# A minibinder against a Methylobacterium DUF6883 domain

A tyrosine stood out on one helix of the target, a DUF6883 domain-containing protein from Methylobacterium. Set among basic side chains, it offered a ring for packing and a hydroxyl for hydrogen bonding. All structures and binding outcomes described here were computed, not measured.

Target sequence: MSRDLPSIRGLTISEDKVTCYCLNIDHPRGGPKARFLFRFGFEAGEPRVLQDSLADHLLLAPDAWTISTAQGDTKIVCEGPITSPDGRHPMIRTVWMLEDGFAAFVTLIPLSRGKPSPIT

Starting binder, 65 residues: RLPGIQRVLLKEGNMWVTLDVAEDASPAAIAARYEEFLPFLERTRRSEARGPDAEADEADDEFGQ

This is the structural model for those sequences.
């Protein structure tokens, strides 16, 4: 798949979603994301590093598309490597709410476990 | 980054904002883009006020695991 998006005119990322969810090891659904990200050098004390990498992921991910919900909302789904502080580029999916070319970060989903497993 | 595009970084409360504008955009063009962004930012801020995980949980169920 390739990039099938309108031009992105701006984006926003909530600091609380980064600190209280994505980088929060104790969050029931966010904790596994935090464990994944910490393996690649992201830190709970440096939320701006993750924010910058997520913005880059939206702009640069090689696979990106939109999907419309029954409520009429549009989301962006991006798949591709995320630039990490330790120099590695693990594959993730990011999801964004889209309106008039503006995007708001919703979530990230690891697509690799940080350590490759044999394919079964 | 993207050719001919500059990134203008702002923070509004607890929301990080990035605006993509032409590299030669005037101050007025940057301000106009920001004014267009504000209603979207406010709706996003209201959604986040319910808790940062509600939308994320729904999207995790729909788009991943």
């Amino acid at each position: 798949m390739s990039r099938d998006l309108p031009s992105i005119r701006g984006l926003t990322i909530s600091e609380d979603k980064v600190t209280c969810y994505c980088l929060n090891i104790d969050h029931p659904r966010g904790g596994p994301k935090a464990r994944f990200l910490f393996r690649f050098g992201f830190e709970a004390g440096e939320p701006r590093v993750l924010q910058d990498s997520l913005a880059d992921h939206l702009l640069l991910a090689p696979d990106a598309w939109t999907i419309s919900t029954a409520q009429g909302d549009t989301k962006i789904v991006c798949e591709g490597p995320i630039t990490s502080p330790d120099g590695r580029h693990p594959m993730i999916r990011t999801v964004w709410m889209l309106e008039d070319g503006f995007a708001a970060f919703v979530t990230l989903i690891p697509l690799s476990r940080g350590k490759p497993s044999p394919i079964t | 980054r993207l050719p001919g595009i500059q990134r203008v970084l702002l923070k509004e409360g607890n929301m990080w904002v990035t605006l993509d504008v032409a590299e030669d955009a005037s101050p007025a063009a940057i301000a106009a883009r920001y004014e267009e962004f504000l209603p979207f930012l406010e709706r996003t801020r209201r959604s986040e006020a319910r808790g940062p995980d509600a939308e994320a949980d729904e999207a995790d169920d729909e788009f991943g695991q």

That tyrosine, target Y21, faced the binder's acidic second helix and the loop before it. Elsewhere, the binder's second strand paired with the target backbone from R9 to I13, and its first helix lay over target T12 and F102. Each variant was built on and compared with the working design, the best so far.

## The tyrosine and its surroundings

With E36D/D53L, the predicted verdict for binding was no change. In the binder's first helix, the shorter aspartate kept the salt bridge to target R9 and the contact with F102. In the loop, leucine still lay against target Y21 and H27 but could not hydrogen-bond to the histidine, suggesting that this bond was dispensable.

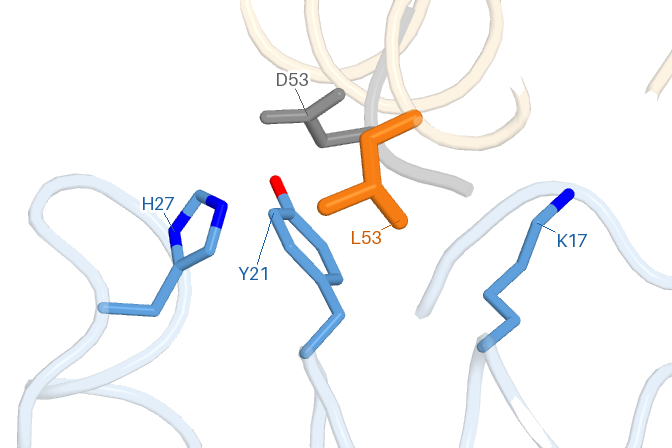
D53L is shown with the old side chain in gray, the new one in orange, and target K17, Y21 and H27 in blue. The close-ups each come from a single predicted structure, whose polar contacts are dashed; a bond that most other predictions lack is treated as absent in the text.

The A56D/D60R variant was expected to bind about as strongly as the working design. In the second helix, the new aspartate left target Y21 for V106 and a salt bridge with K17. Arginine gave up the bonds to target Y21, T107 and K33 and only grazed I109. Gain and loss may have offset each other.

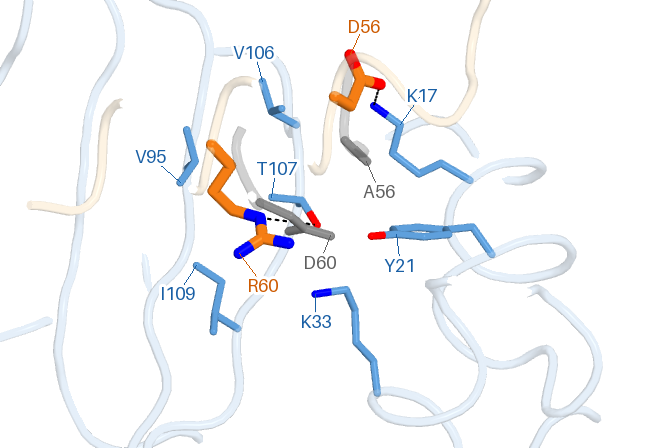
A56D and D60R appear near target K17, Y21, K33, V106, T107 and I109.

## Along the paired strands

For N14Y/F37Y, the computed effect on binding was unfavorable. The binder's loop asparagine had bonded to target D16 and the backbone of E15; tyrosine rested against target S14, while binder G13 took over the backbone bond. In the first helix, F37 had covered target G10, L11, T12 and F102, but Y37 met only F102. Salt bridges to target E15 and D56 also disappeared. A bulky ring in the turn or a hydroxyl in a close-packed spot could have been responsible, and neither change was kept.

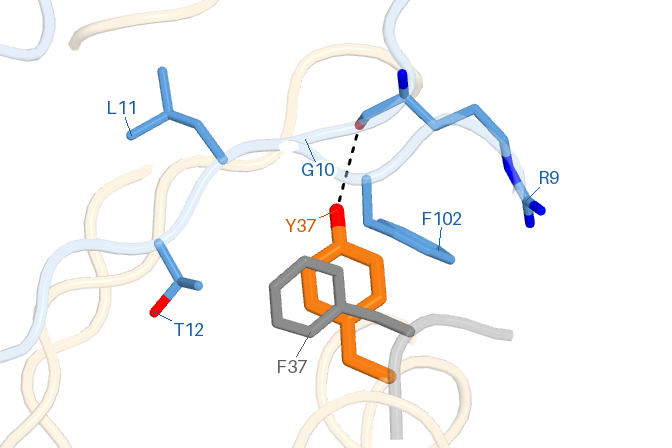
F37Y is shown beside target R9, G10, L11, T12 and F102.

The prediction for M15H was that binding stayed flat. Histidine occupied methionine's place on the second strand, against target T12 and S14, while binder F37 and L41 lost some packing on the same target strand. The site seemed to accept a polar ring as readily as a flexible chain.

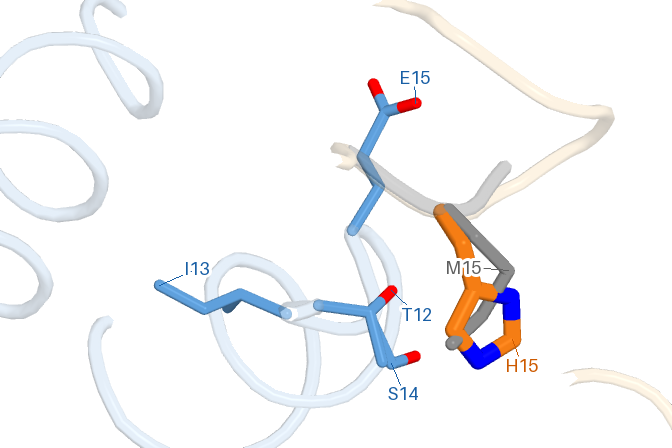
M15H is shown along target T12, I13, S14 and E15.

## The acidic helix

Following E62Q, the binder was predicted to hold the target as tightly as before. This second-helix glutamate had only brushed target K75, and glutamine found no lasting partner, so the charge probably contributed little.

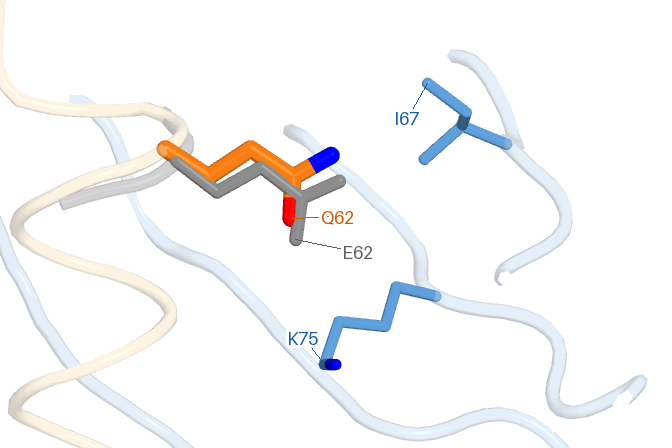
E62Q appears with target I67 and K75.

D57Q/F63E left the modelled hold on the target as it was. Glutamine stayed against target R29 but lost the salt bridge to it and the hydrogen bond to Y21. Binder F63 had covered a largely nonpolar patch formed by target I67, K75, V77 and V95; glutamate instead lay against target I109 and paired with R93. That ion pair may have compensated for lost packing.

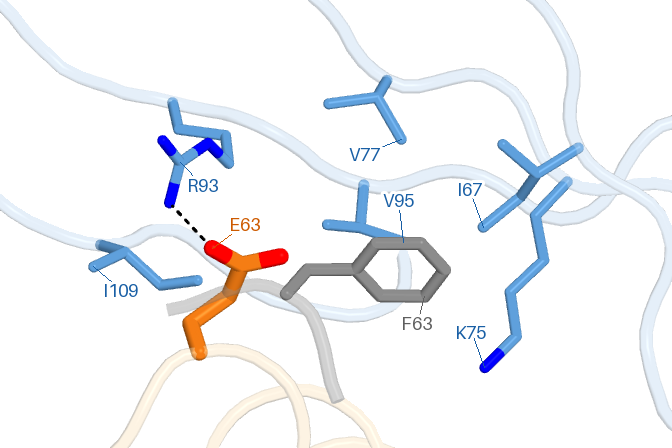
F63E is shown among target I67, K75, V77, R93, V95 and I109.

When D60N was introduced, the computed verdict was unchanged binding. Asparagine preserved the hydrogen bonds to target Y21 and T107 and replaced the salt bridge to K33 with a hydrogen bond, although binder D57 lost its bond to target Y21. A negative charge appeared unnecessary here, and the starting sequence remained the working design.

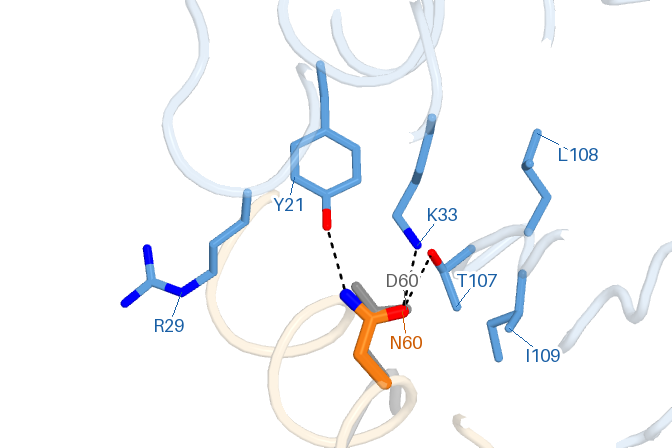
D60N appears near target Y21, R29, K33 and T107.

The D57E variant was predicted to bind more strongly and became the working design. Aspartate had hydrogen-bonded to target Y21 and formed a salt bridge with R29. Glutamate, longer by one methylene, lay against both and made a hydrogen bond involving backbone with R29. Since the charge was the same, fit was the likelier cause, whether through the new contacts or through relief of an awkward aspartate geometry.

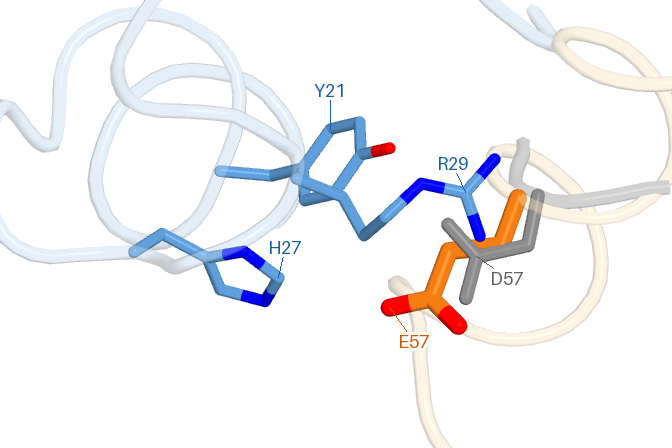
D57E is shown beside target Y21, H27 and R29.

## The second strand and the approach to the tyrosine

For D20L/D53F, the predicted effect on binding was strongly favorable, and both changes were carried forward. On the second strand, leucine kept the backbone pairing with target R9 and added packing against I8, R9 and L59. In the loop, phenylalanine lost the hydrogen bond to target H27 but spread across D16, K17, C20, Y21 and H27. Binder N14 also gained bonds to target S14 and D16, while binder E55 lost its salt bridge to target K17. Burying nonpolar surface in place of carboxylates, which are costly to strip of water, plausibly explained the large gain, though neither change was tested alone.

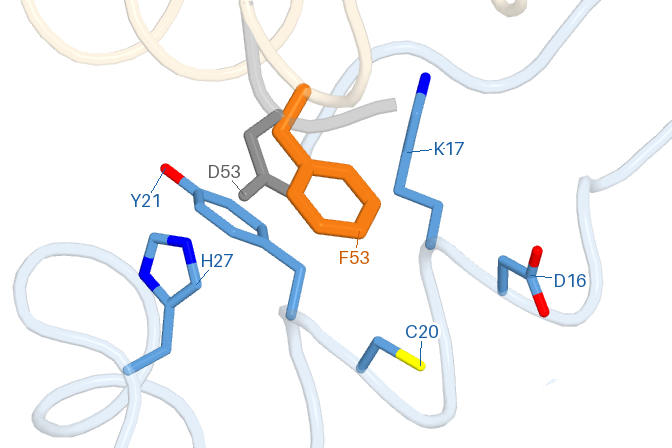
D53F appears with target D16, K17, C20, Y21 and H27.

The computed call for M15H/S47R was that binding went up, and the pair entered the working design. Where methionine had rested on target T12 and S14, histidine hydrogen-bonded to T12 and touched I13 and S14. In the first helix, arginine reached target M97, whereas the short serine had lacked a stable partner. M15H alone had been neutral earlier, so the gain may have depended on the arginine, the combination or the altered background.

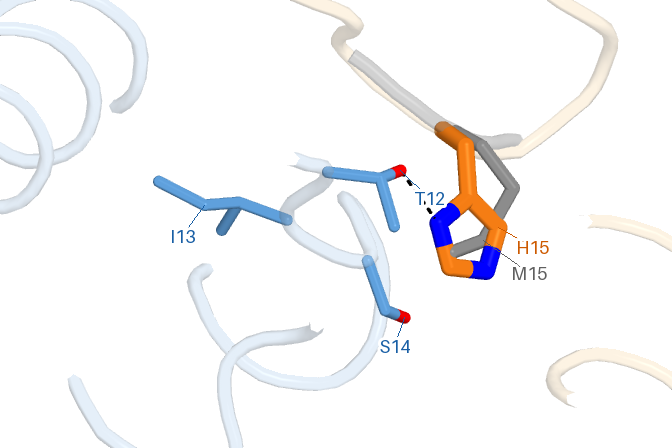
M15H is shown against target T12, I13 and S14.

Following T18W, the binder was expected to bind about as tightly as the working design. Tryptophan maintained the strand pairing with target L11 and extended over I13, Q51 and A55. Its neighbors adjusted: binder W16 gained hydrogen bonds to target E15 and Q51, and binder H15 lost its bond to target T12. The wider coverage brought no net benefit, and threonine stayed.

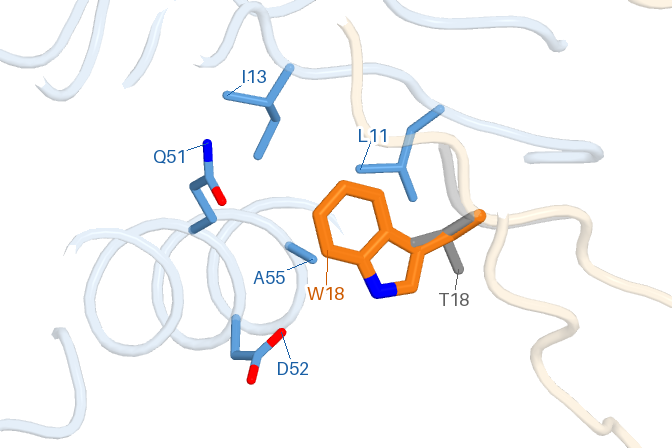
T18W appears near target L11, I13, Q51, D52 and A55.

T18I/E62N left the predicted grip on the target where it had been. Isoleucine, branched like threonine, reproduced the backbone bond and packing with target L11, and asparagine lost a glancing contact with target K75. Binder position 18 seemed to act mainly through its backbone, which all the side chains tried there left in place.

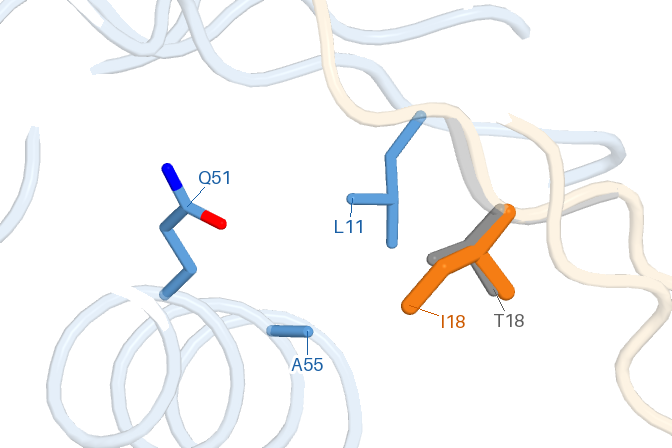
T18I is shown with target L11, Q51 and A55.

With W16V, the modelled verdict for binding was again no change. Valine, a good strand former, retained the backbone bonds to target T12 and I13 and the packing against E15 and Q51. It could not reach target V18, P47 or R48 as the indole had, suggesting that strand pairing mattered more than those outlying contacts.

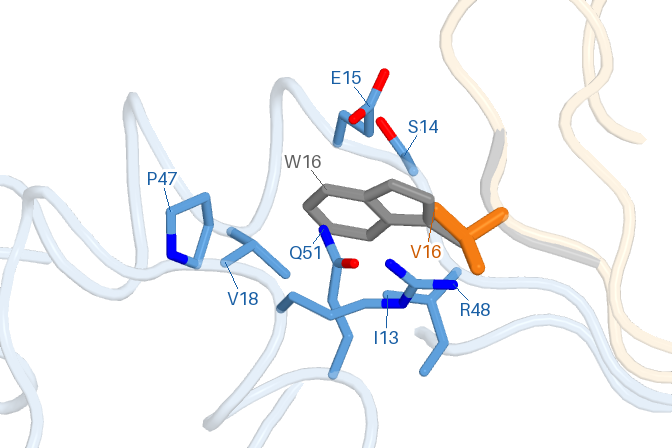
W16V appears among target I13, E15, V18, P47, R48 and Q51.

## The binder's tail on the target sheet

The F63L variant was predicted to bind as strongly as the working design. At the end of the second helix, leucine lost touch with target V77 but kept I67, V95 and the backbone hydrogen bond with R93. An aromatic ring was apparently not required on this patch.

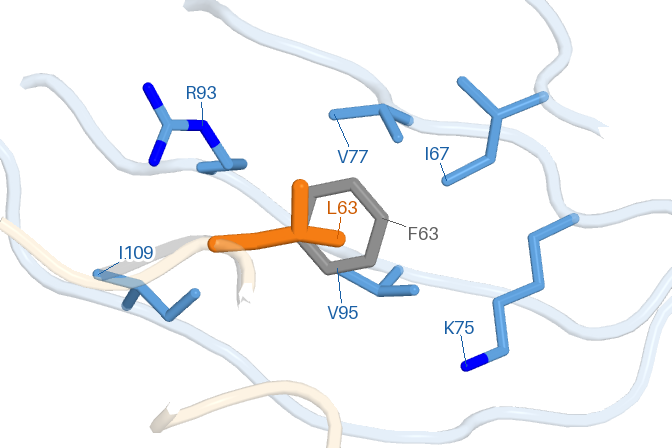
F63L is shown near target I67, V77, R93 and V95.

For P52V/F63M, the computed effect on binding was adverse, and the pair was dropped. Methionine held none of phenylalanine's contacts with target I67, V77, V95 and R93. In the loop, valine exchanged proline's faint contact with target K17 for an equally faint one with M97, from which binder R47 withdrew. Either a detached tail or a loop deprived of proline's rigidity could have explained the decline.

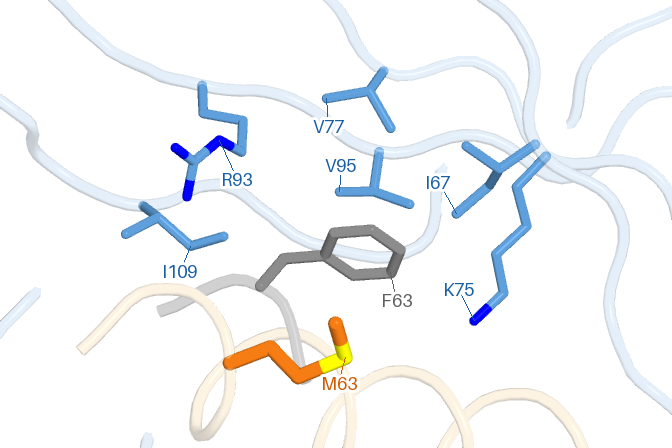
F63M appears with target I67, K75, V77, R93, V95 and I109.

## Charges around the rim

The call for R33E was that predicted binding held level. In the first helix, arginine had bonded to the backbone of target R9 while sitting close to its like charge. Glutamate formed a salt bridge with that residue and stayed against target F102. The better charge match earned nothing, perhaps because it replaced a useful hydrogen bond and some packing.

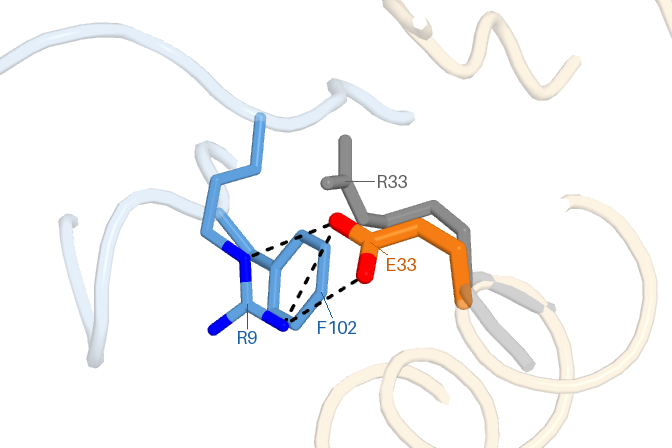
R33E is shown beside target R9 and F102.

Following R1K/R47T, the modelled binding was about as tight as before. At the binder's N-terminus, lysine lost arginine's salt bridge to target D56 and only skimmed L60. In the first helix, threonine fell short of target M97. Neither arginine seemed essential, which cautioned against crediting the M15H/S47R gain to the M97 contact alone.

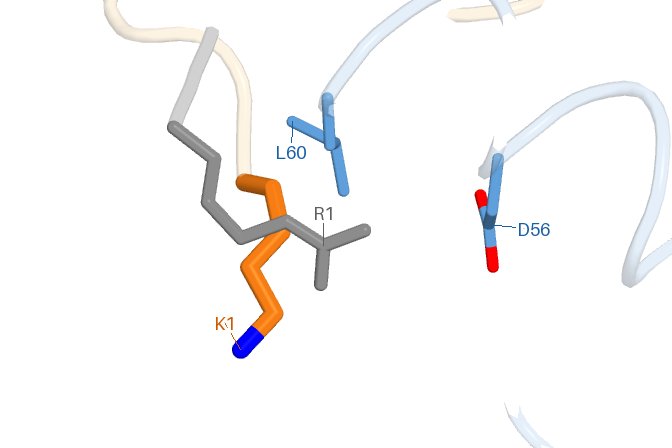
R1K appears near target D56 and L60.

E57A/D61G left the computed hold on the target essentially unaltered. In the second helix, alanine still touched target R29 but lost the hydrogen bond to it and the packing against Y21, and glycine removed a salt bridge to R29. Binder F53 meanwhile picked up contact with target D16. The glutamate's contacts thus looked dispensable in this background, so the earlier benefit of D57E may have owed something to removing aspartate.

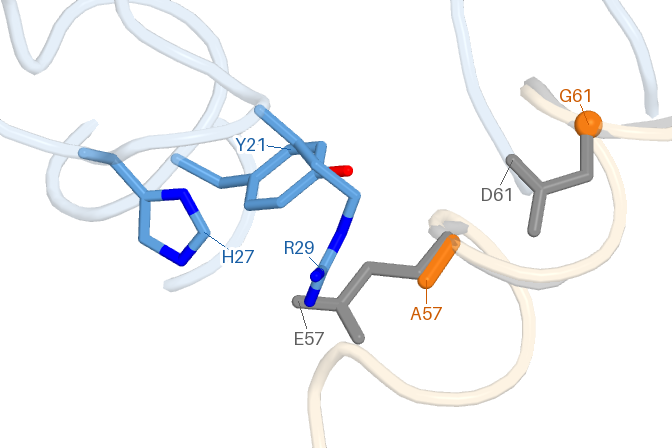
E57A and D61G are shown with target Y21, H27 and R29.

When D60E was introduced, the predicted verdict was no change in binding. Glutamate kept the bonds to target Y21, T107 and K33, added a salt bridge to R29, and packed more widely, reaching I109. The contacts did not explain why this richer network ranked no higher.

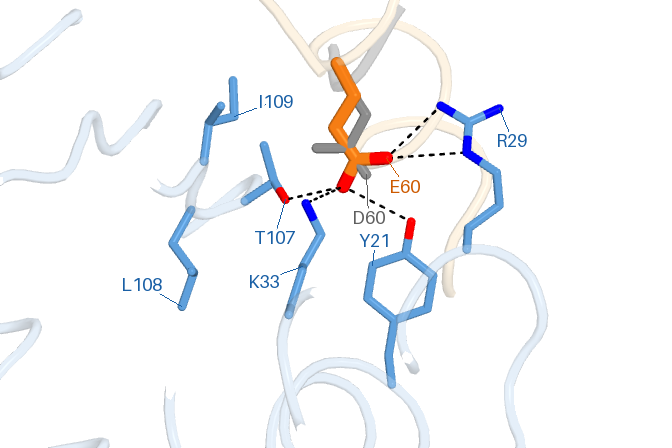
D60E appears among target Y21, R29, K33, T107 and I109.

## The interface as a whole

The best design of the series carried M15H/D20L/S47R/D53F/D57E. It ranked far above the start in predicted binding, and its interface was modelled with confidence.

Final binder sequence: RLPGIQRVLLKEGNHWVTLLVAEDASPAAIAARYEEFLPFLERTRRREARGPFAEAEEADDEFGQ

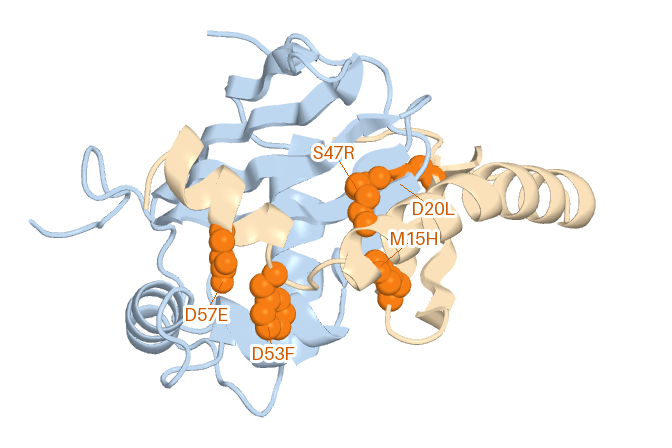
The whole final complex is shown with the target in pale blue, the binder in pale orange, and the side chains that differ from the start as orange spheres.

Above all, the predictions favored leucine at binder position 20, against target I8 and L59, together with phenylalanine at binder position 53, across target K17, C20, Y21 and H27. This pair far outranked two aspartates, whereas leucine at 53, tried alongside E36D, brought no gain. They also favored glutamate over aspartate at binder position 57, and histidine at 15 combined with arginine at 47, although later designs tolerated small residues at 57 and 47.

Beneath those preferences lay a framework of backbone pairing through binder positions 14, 16, 18 and 20, with the rings of binder F37 and F40 against target F102. Branched side chains served as well as tryptophan at 16 and 18. Binder position 60 accepted acid, amide or, alongside A56D, arginine. Position 63 could use phenylalanine or leucine on the nonpolar patch or, alongside D57Q, glutamate against target R93.

The predictions argued against tyrosines at binder positions 14 and 37 together, and against valine at 52 combined with methionine at 63. Adding or removing salt bridges around the rim generally made little difference, so despite its many charges, this target appeared to favor well-fitted nonpolar side chains on an undisturbed strand pairing.